Redesigning a Helical Minibinder Against Flagellar FliJ

One phenylalanine stands out on this face of the flagellar protein FliJ from Burkholderiales. It is the only phenylalanine at the site, and several binder side chains converge on it. The target is helical here, and the binder is an 86-residue minibinder that meets it with its second and third helices. The structures and outcomes described below all come from computation; none has been measured.

Target sequence (FliJ): MTYNNTLSPQRLETLQTLHTQAVEASQNAGQLVGKQQEVLRSAQAKLEQLQSYAAQYREQMQTLGSAGTAWSQVRDLRGFVDRIEAAITAQQAELNRQQQLLAELTAQWGATRQREKAFEVLIDQHQAQSRQGQKVSALKNLQEWAVRRASQFLPSSQQRSDF

Starting binder sequence: MEEEKKEIEEAIELLKEIAEKHPEYAEPAKILISLIEEIRRFAKNPSEALELALILLDTFLSSPGFNSKAFEEVKKKIEEILARSQ

Backbone model:
Amino acid sequence: MTYNNTLSPQRLETLQTLHTQAVEASQNAGQLVGKQQEVLRSAQAKLEQLQSYAAQYREQMQTLGSAGTAWSQVRDLRGFVDRIEAAITAQQAELNRQQQLLAELTAQWGATRQREKAFEVLIDQHQAQSRQGQKVSALKNLQEWAVRRASQFLPSSQQRSDF
Amino acid sequence: MEEEKKEIEEAIELLKEIAEKHPEYAEPAKILISLIEEIRRFAKNPSEALELALILLDTFLSSPGFNSKAFEEVKKKIEEILARSQ
Repeated sequence: MTYNNTLSPQRLETLQTLHTQAVEASQNAGQLVGKQQEVLRSAQAKLEQLQSYAAQYREQMQTLGSAGTAWSQVRDLRGFVDRIEAAITAQQAELNRQQQLLAELTAQWGATRQREKAFEVLIDQHQAQSRQGQKVSALKNLQEWAVRRASQFLPSSQQRSDF
Repeated sequence: MEEEKKEIEEAIELLKEIAEKHPEYAEPAKILISLIEEIRRFAKNPSEALELALILLDTFLSSPGFNSKAFEEVKKKIEEILARSQ
């Protein structure tokens, strides 16, 4: 009546259920990482656009200054470039925040992958122990059969084995 | 060039209409008009002016503590105009 809980069919079903849940959690966490990578790519593209515009208008400001352009035009363009620079600073802070979130989600995804692998190992161990138990039982049955067959060929013990 | 100039004028008129008819969007619409007017002084073409204005608006909307649903609605309408012209 007493089950070996290490090798029970109920333990295998439990491990398989936990593994299925771990796979689903890993897939969900991986989807979050993928979505965050898209957010990060978009944030980086916006930063590059701002930097490109800043470079363009800085060059325009140098050209106007060299041509002897009115001070008010250079002043106004300088103020405009300063606004773009402020946006670059703000976008760099946002990019850093999104990178930190990606690192957190990636670590969470890694943890779900480790849990998934842990259940795979436990399932493999259970199945290997089950196969070893089947070998021991088969060997025991073969030994009992062989004893019965040997008793059948010995003068006084053969008929006893047939029972 | 004439078609591009029409785009920025169309965007400004849309923003003025939004500001007049929708008090909840009036302030973001006026801010975006001001940005577009400033940018058009230095931009190579009207599409660049609209693109940069949207980028600047979006950058400030992403800042912590500066989040307005009204700005998102105005931004979306201008993005529709820009997409239509491409």

The distinctive phenylalanine is the target's F80. In the starting design, binder residues E38, I39, F42 and L52 all pack against it. Around this greasy center lie polar contacts: binder E38 pairs with target R83, R41 with D76, and D58 with K46, while E48 and E51 hydrogen-bond near target Y53, Q56 and Y57. Each mutant below is built on the running best, which is at first the starting design.

1. The first mutant carries F42I, in binder helix 2. Under this variant, interaction with the target is predicted to be strongly disfavoured, and the starting design remains the running best. F42 packs on target Y57, D76, L77 and F80; with I42 the model finds no dependable arrangement of the two proteins. A likely reason is that isoleucine, though greasy, lacks the flat aromatic ring that suits Y57 and F80.

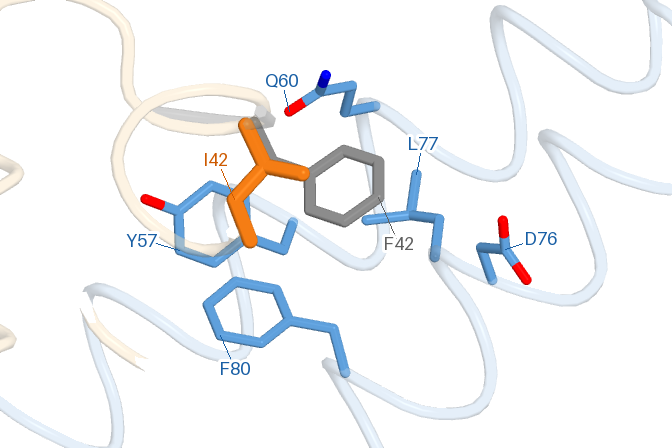
Binder mutation F42I, old side chain gray and new one orange, laid onto the earlier pose beside target residues Y57, Q60, D76, L77 and F80 in blue. Throughout, dashed lines are the polar contacts of just the one model drawn; the discussion ignores those that don't recur across predictions.

2. The next mutant combines R41K + F42Y + L52D + I55A. It is through these four mutations that the binder is modified, and its predicted affinity for the target falls sharply; the running best is unchanged. Before the change, R41 forms a salt bridge with target D76, F42 and L52 pack around Y57 and F80, and I55 packs on K46, Q49 and L50. None of these contacts can be placed reliably afterward. Putting a charged aspartate at greasy position 52 probably hurts, but the four effects cannot be separated.

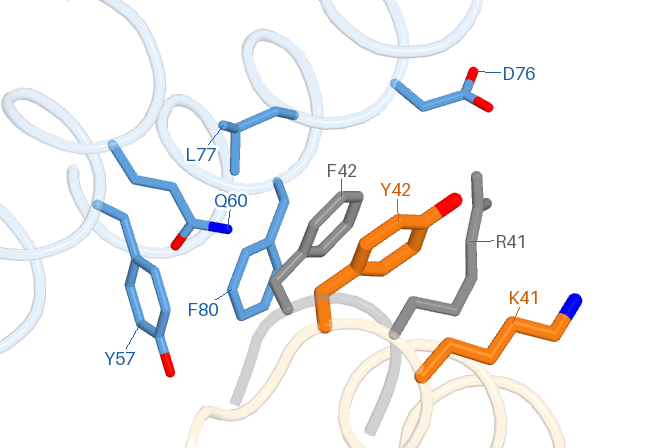
Binder mutations F42Y and R41K laid onto the earlier pose, with target residues Y57, Q60, D76, L77 and F80.

3. Here the mutant is F42A + A43S + L52M + D58W. The verdict on the combination is much reduced binding, as predicted, and the starting design stays in place. F42 and L52 supply packing on target Y57 and F80, D58 a salt bridge with K46, and A43 only a glancing touch on Y57. The model loses its confident placement of the complex. Alanine removes most of the bulk at 42, and tryptophan removes the charge at 58; either could contribute.

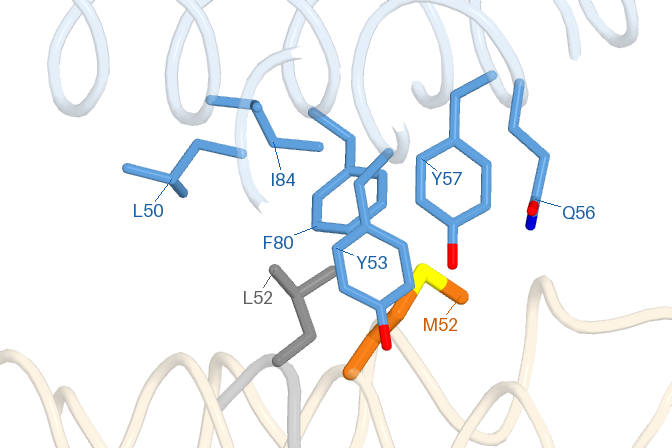
Binder mutation L52M laid onto the earlier pose, with target residues L50, Y53, Q56, Y57, F80 and I84.

4. This mutant pairs E38P + L52M. Against the target, the pair is predicted to be strongly unfavorable, and it is not carried forward. E38 packs on target F80 and pairs with R83, while L52 packs on Y53, Y57 and F80; neither new residue has a trustworthy position. Proline is a poor fit within a helix and cannot offer glutamate's charge, a plausible cause, though L52M changes at the same time.

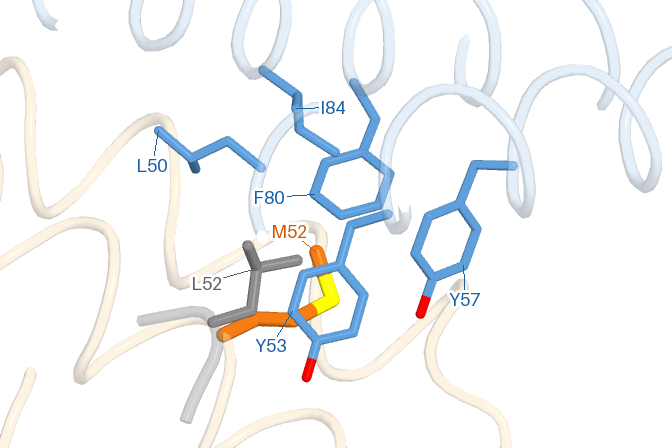
Binder mutation L52M, with target residues L50, Y53, Y57, F80 and I84.

5. The mutant E38N + L56S alters one residue in each contacting helix. Under this variant, interaction with the target is predicted to be strongly disfavoured, so the starting design is kept. E38 contributes packing on target F80 and a salt bridge with R83; L56 merely grazes L50 and A87. The modelled interface becomes unreliable. Serine puts a polar group where leucine was greasy, but the contacts do not show which mutation matters more.

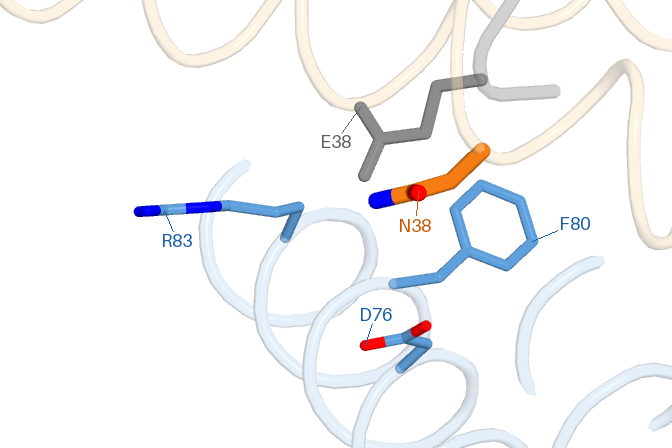
Binder mutation E38N, with target residues D76, F80 and R83.

6. A single mutation, L52V, is made in binder helix 3. It is through L52V that the binder is modified, and its predicted affinity for the target rises; this mutant becomes the running best. V52 keeps the packing on target Y53 and F80 but gives up Y57. Elsewhere, L56 now packs on I84 and T59 hydrogen-bonds to K46, while E38 loses its packing on F80. Valine stays greasy but is smaller, which may let neighboring residues settle better.

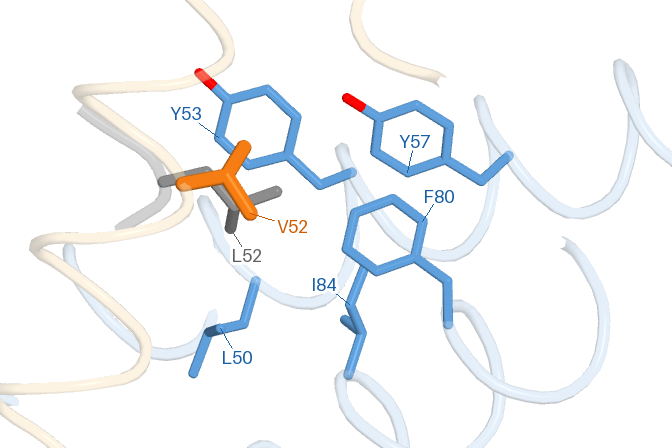
Binder mutation L52V, with target residues L50, Y53, Y57, F80 and I84.

7. Built on V52, the next mutant is I39Y + F42Y + V52W + L56W. The verdict on this set is much reduced binding, again a prediction, and the L52V design remains the running best. Beforehand, I39, F42 and V52 all pack on target F80, and L56 packs on I84. No dependable set of contacts replaces them. Four larger or more polar side chains probably crowd the site, though no single one can be blamed.

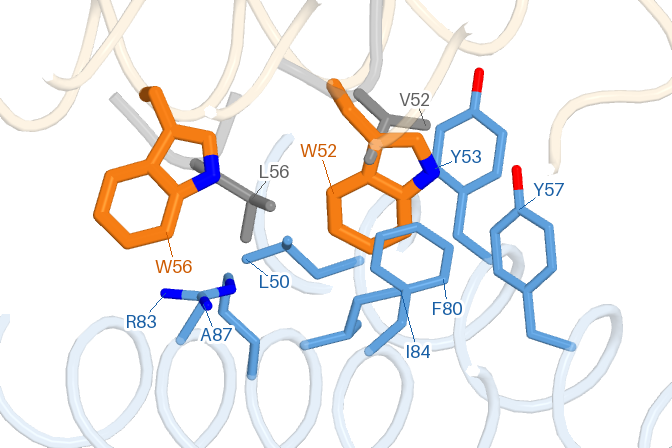
Binder mutations L56W and V52W laid onto the earlier pose, with target residues L50, Y53, Y57, F80, R83, I84 and A87.

8. The mutation S62A lies near the end of binder helix 3. S62A against the target: predicted to be strongly unfavorable, and the running best stands. S62 makes no steady contact with the target, yet the model loses confidence in the whole arrangement once it is alanine. The contacts do not explain this result.

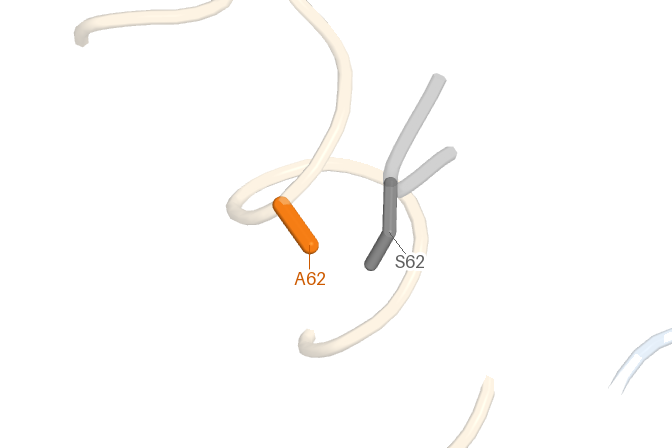
Binder mutation S62A laid onto the earlier pose, with no target residue close enough to be drawn.

9. This mutant joins E38D + F42I in binder helix 2. Under the paired variant, interaction with the target is predicted to be strongly disfavoured, and the L52V design is retained. E38 pairs with target R83, and F42 packs on D76, L77 and F80; neither replacement is placed with confidence. Aspartate keeps the charge on a shorter side chain, while isoleucine again lacks the aromatic ring, the likelier problem given F42I alone.

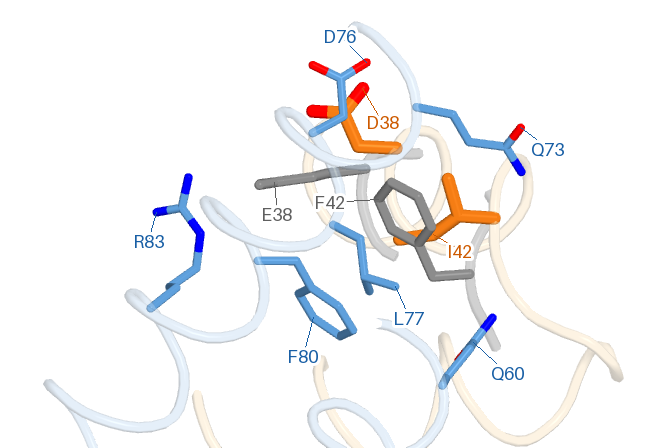
Binder mutations F42I and E38D laid onto the earlier pose, with target residues Q60, Q73, D76, L77, F80 and R83.

10. The mutant here is R41M + F42L + K44R + L56F. It is through these changes that the binder is modified, and its predicted affinity for the target drops by a large margin; the running best does not change. R41 holds target D76 by charge, F42 packs on D76, L77 and F80, L56 packs on I84, and K44 only brushes Q56. The new contacts cannot be trusted. Methionine cannot form the salt bridge with D76, one probable cost among several.

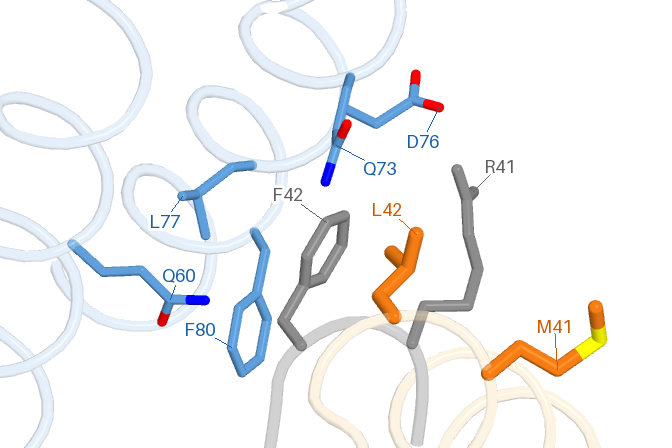
Binder mutations F42L and R41M laid onto the earlier pose, with target residues Q60, Q73, D76, L77 and F80.

11. Next comes E38L + V52W. The verdict on the pair is much reduced predicted binding, and the L52V design carries on. E38's salt bridge with target R83 cannot be made by leucine, and V52's packing on Y53 and F80 gives way to an uncertain pose. Tryptophan is far bulkier than valine and may not fit, but the two effects remain entangled.

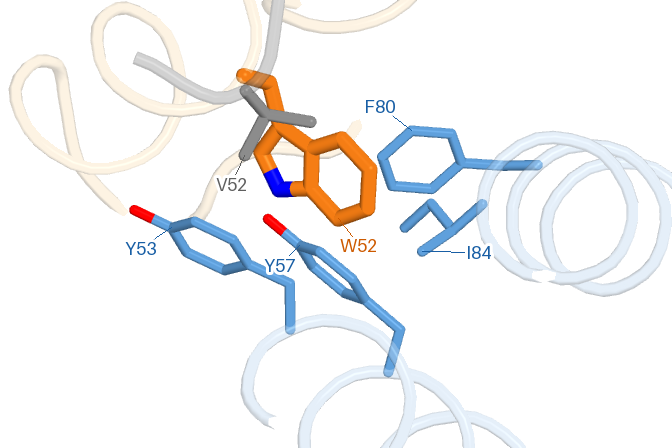
Binder mutation V52W laid onto the earlier pose, with target residues Y53, Y57, F80 and I84.

12. One mutation, F42K, replaces the aromatic ring with a charged chain. F42K against the target: strongly unfavorable, according to the prediction, and it is set aside. F42 packs on target D76, L77 and F80, and K42 finds no reliable place there. A positive charge might suit D76, but it is probably a poor partner for L77 and F80.

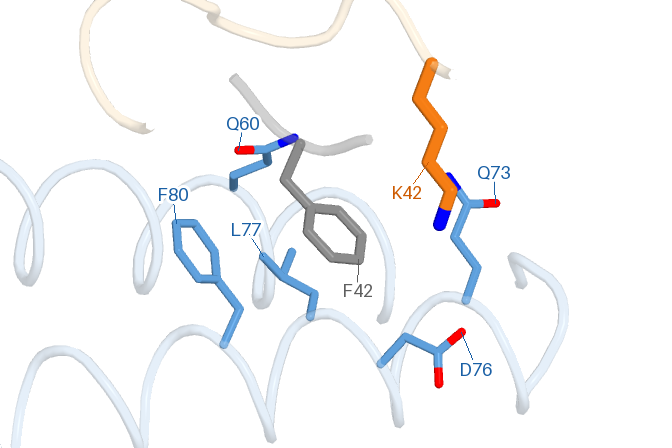
Binder mutation F42K laid onto the earlier pose, with target residues Q60, Q73, D76, L77 and F80.

13. This mutant carries I39A + E51N. Under the double variant, interaction with the target is predicted to be favoured, and it becomes the running best. A39 still packs on target F80, and E38 regains packing there. In exchange, E51's hydrogen bond to Y53 dwindles to a light touch from N51. The smaller alanine may leave E38 more room at F80, though the pair's gain cannot be assigned to either mutation.

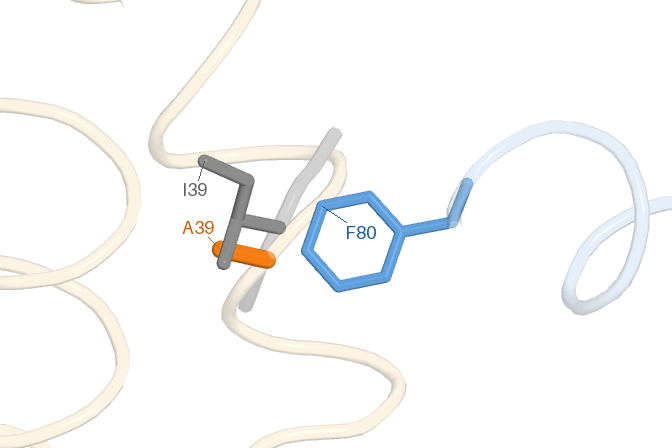
Binder mutation I39A, with target residue F80.

14. Four mutations follow: E7D + E38N + I55L + S63Q. It is through them that the binder is modified, and its predicted affinity for the target rises; this mutant is the new running best. N38 keeps its packing on target F80 but loses the salt bridge with R83, against which I31 and L35 now pack. L55 holds K46, Q49 and Y53 but releases L50, Q63 lightly touches A90, and D7 stays clear of the target. L56 gains F80, while A39 and V52 lose it and F42 loses Y57. Packing on the greasy part of R83's side chain may offset the lost charge pairing.

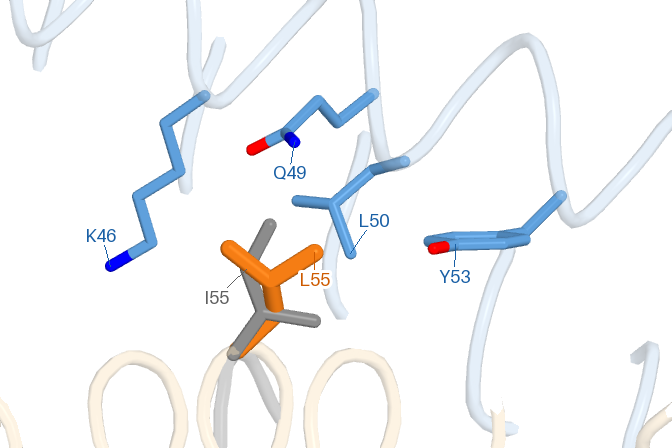
Binder mutation I55L, with target residues K46, Q49, L50 and Y53.

15. The last mutant is A43V + E48D + N51T + L55I. The verdict on it is much reduced binding, as predicted, and the previous design remains the running best. The binder shifts on the target. V43 packs on Y57 and F80, D48 keeps Y57 but loses its hydrogen bond to Q56, T51 packs on Y53 in place of N51's hydrogen bond, and I55 regains L50 while losing Y53. I31, R41 and K44 lose their packing on R83, D76 and Q56. Those losses may outweigh the new greasy contacts, but the contacts alone do not settle it.

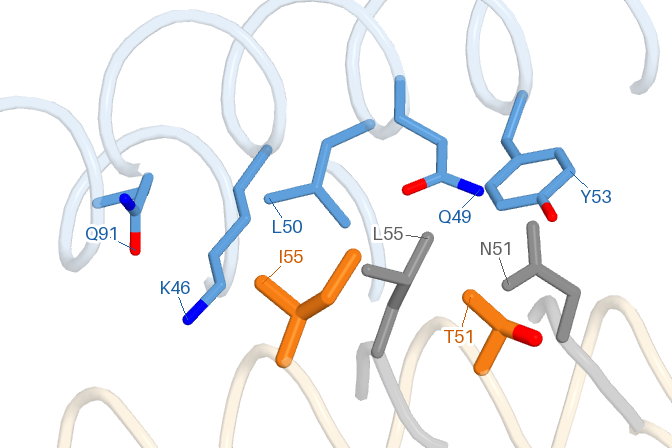
Binder mutations L55I and N51T, with target residues K46, Q49, L50, Y53 and Q91.

The overall best is the mutant of paragraph 14, which combines E7D, E38N, I39A, E51N, L52V, I55L and S63Q. It is predicted to be far better than the starting design.

Final binder sequence: MEEEKKDIEEAIELLKEIAEKHPEYAEPAKILISLIENARRFAKNPSEALNVALLLLDTFLSQPGFNSKAFEEVKKKIEEILARSQ

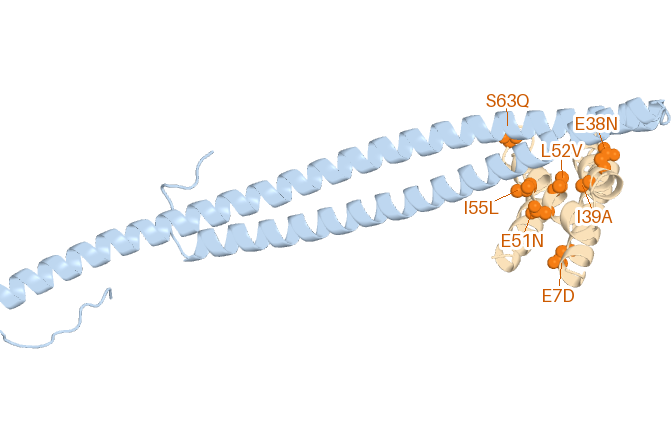
The whole final complex, target pale blue and binder pale orange, with side chains that differ from the start as orange spheres.

What does this target want from a binder? The predictions most clearly favor phenylalanine at binder position 42, facing target D76, L77 and F80. Isoleucine and lysine each fail there alone, and tyrosine, alanine and leucine fail in combinations. Position 52 favors a compact, greasy side chain: valine helps on its own, while aspartate, methionine and tryptophan appear only in failed combinations.

Around that core, the predictions favor keeping arginine at 41 for target D76 and aspartate at 58 for K46, though their replacements were tested only alongside other mutations. The same caution applies to leucine at 56, near F80 and I84, and to glutamate at 48, near Y53, Q56 and Y57. Position 55 wants a greasy residue; leucine sits in the best design, but its advantage over isoleucine is not isolated. Alanine at 39 and asparagine at 51 are acceptable in the best design, and asparagine at 38 works there despite failing earlier beside L56S, so context matters.

What to avoid, on these predictions, is charge or lost aromaticity at 42, and probably great bulk at 52. S62 also deserves care: it touches nothing on the target, yet changing it alone is predicted to be costly.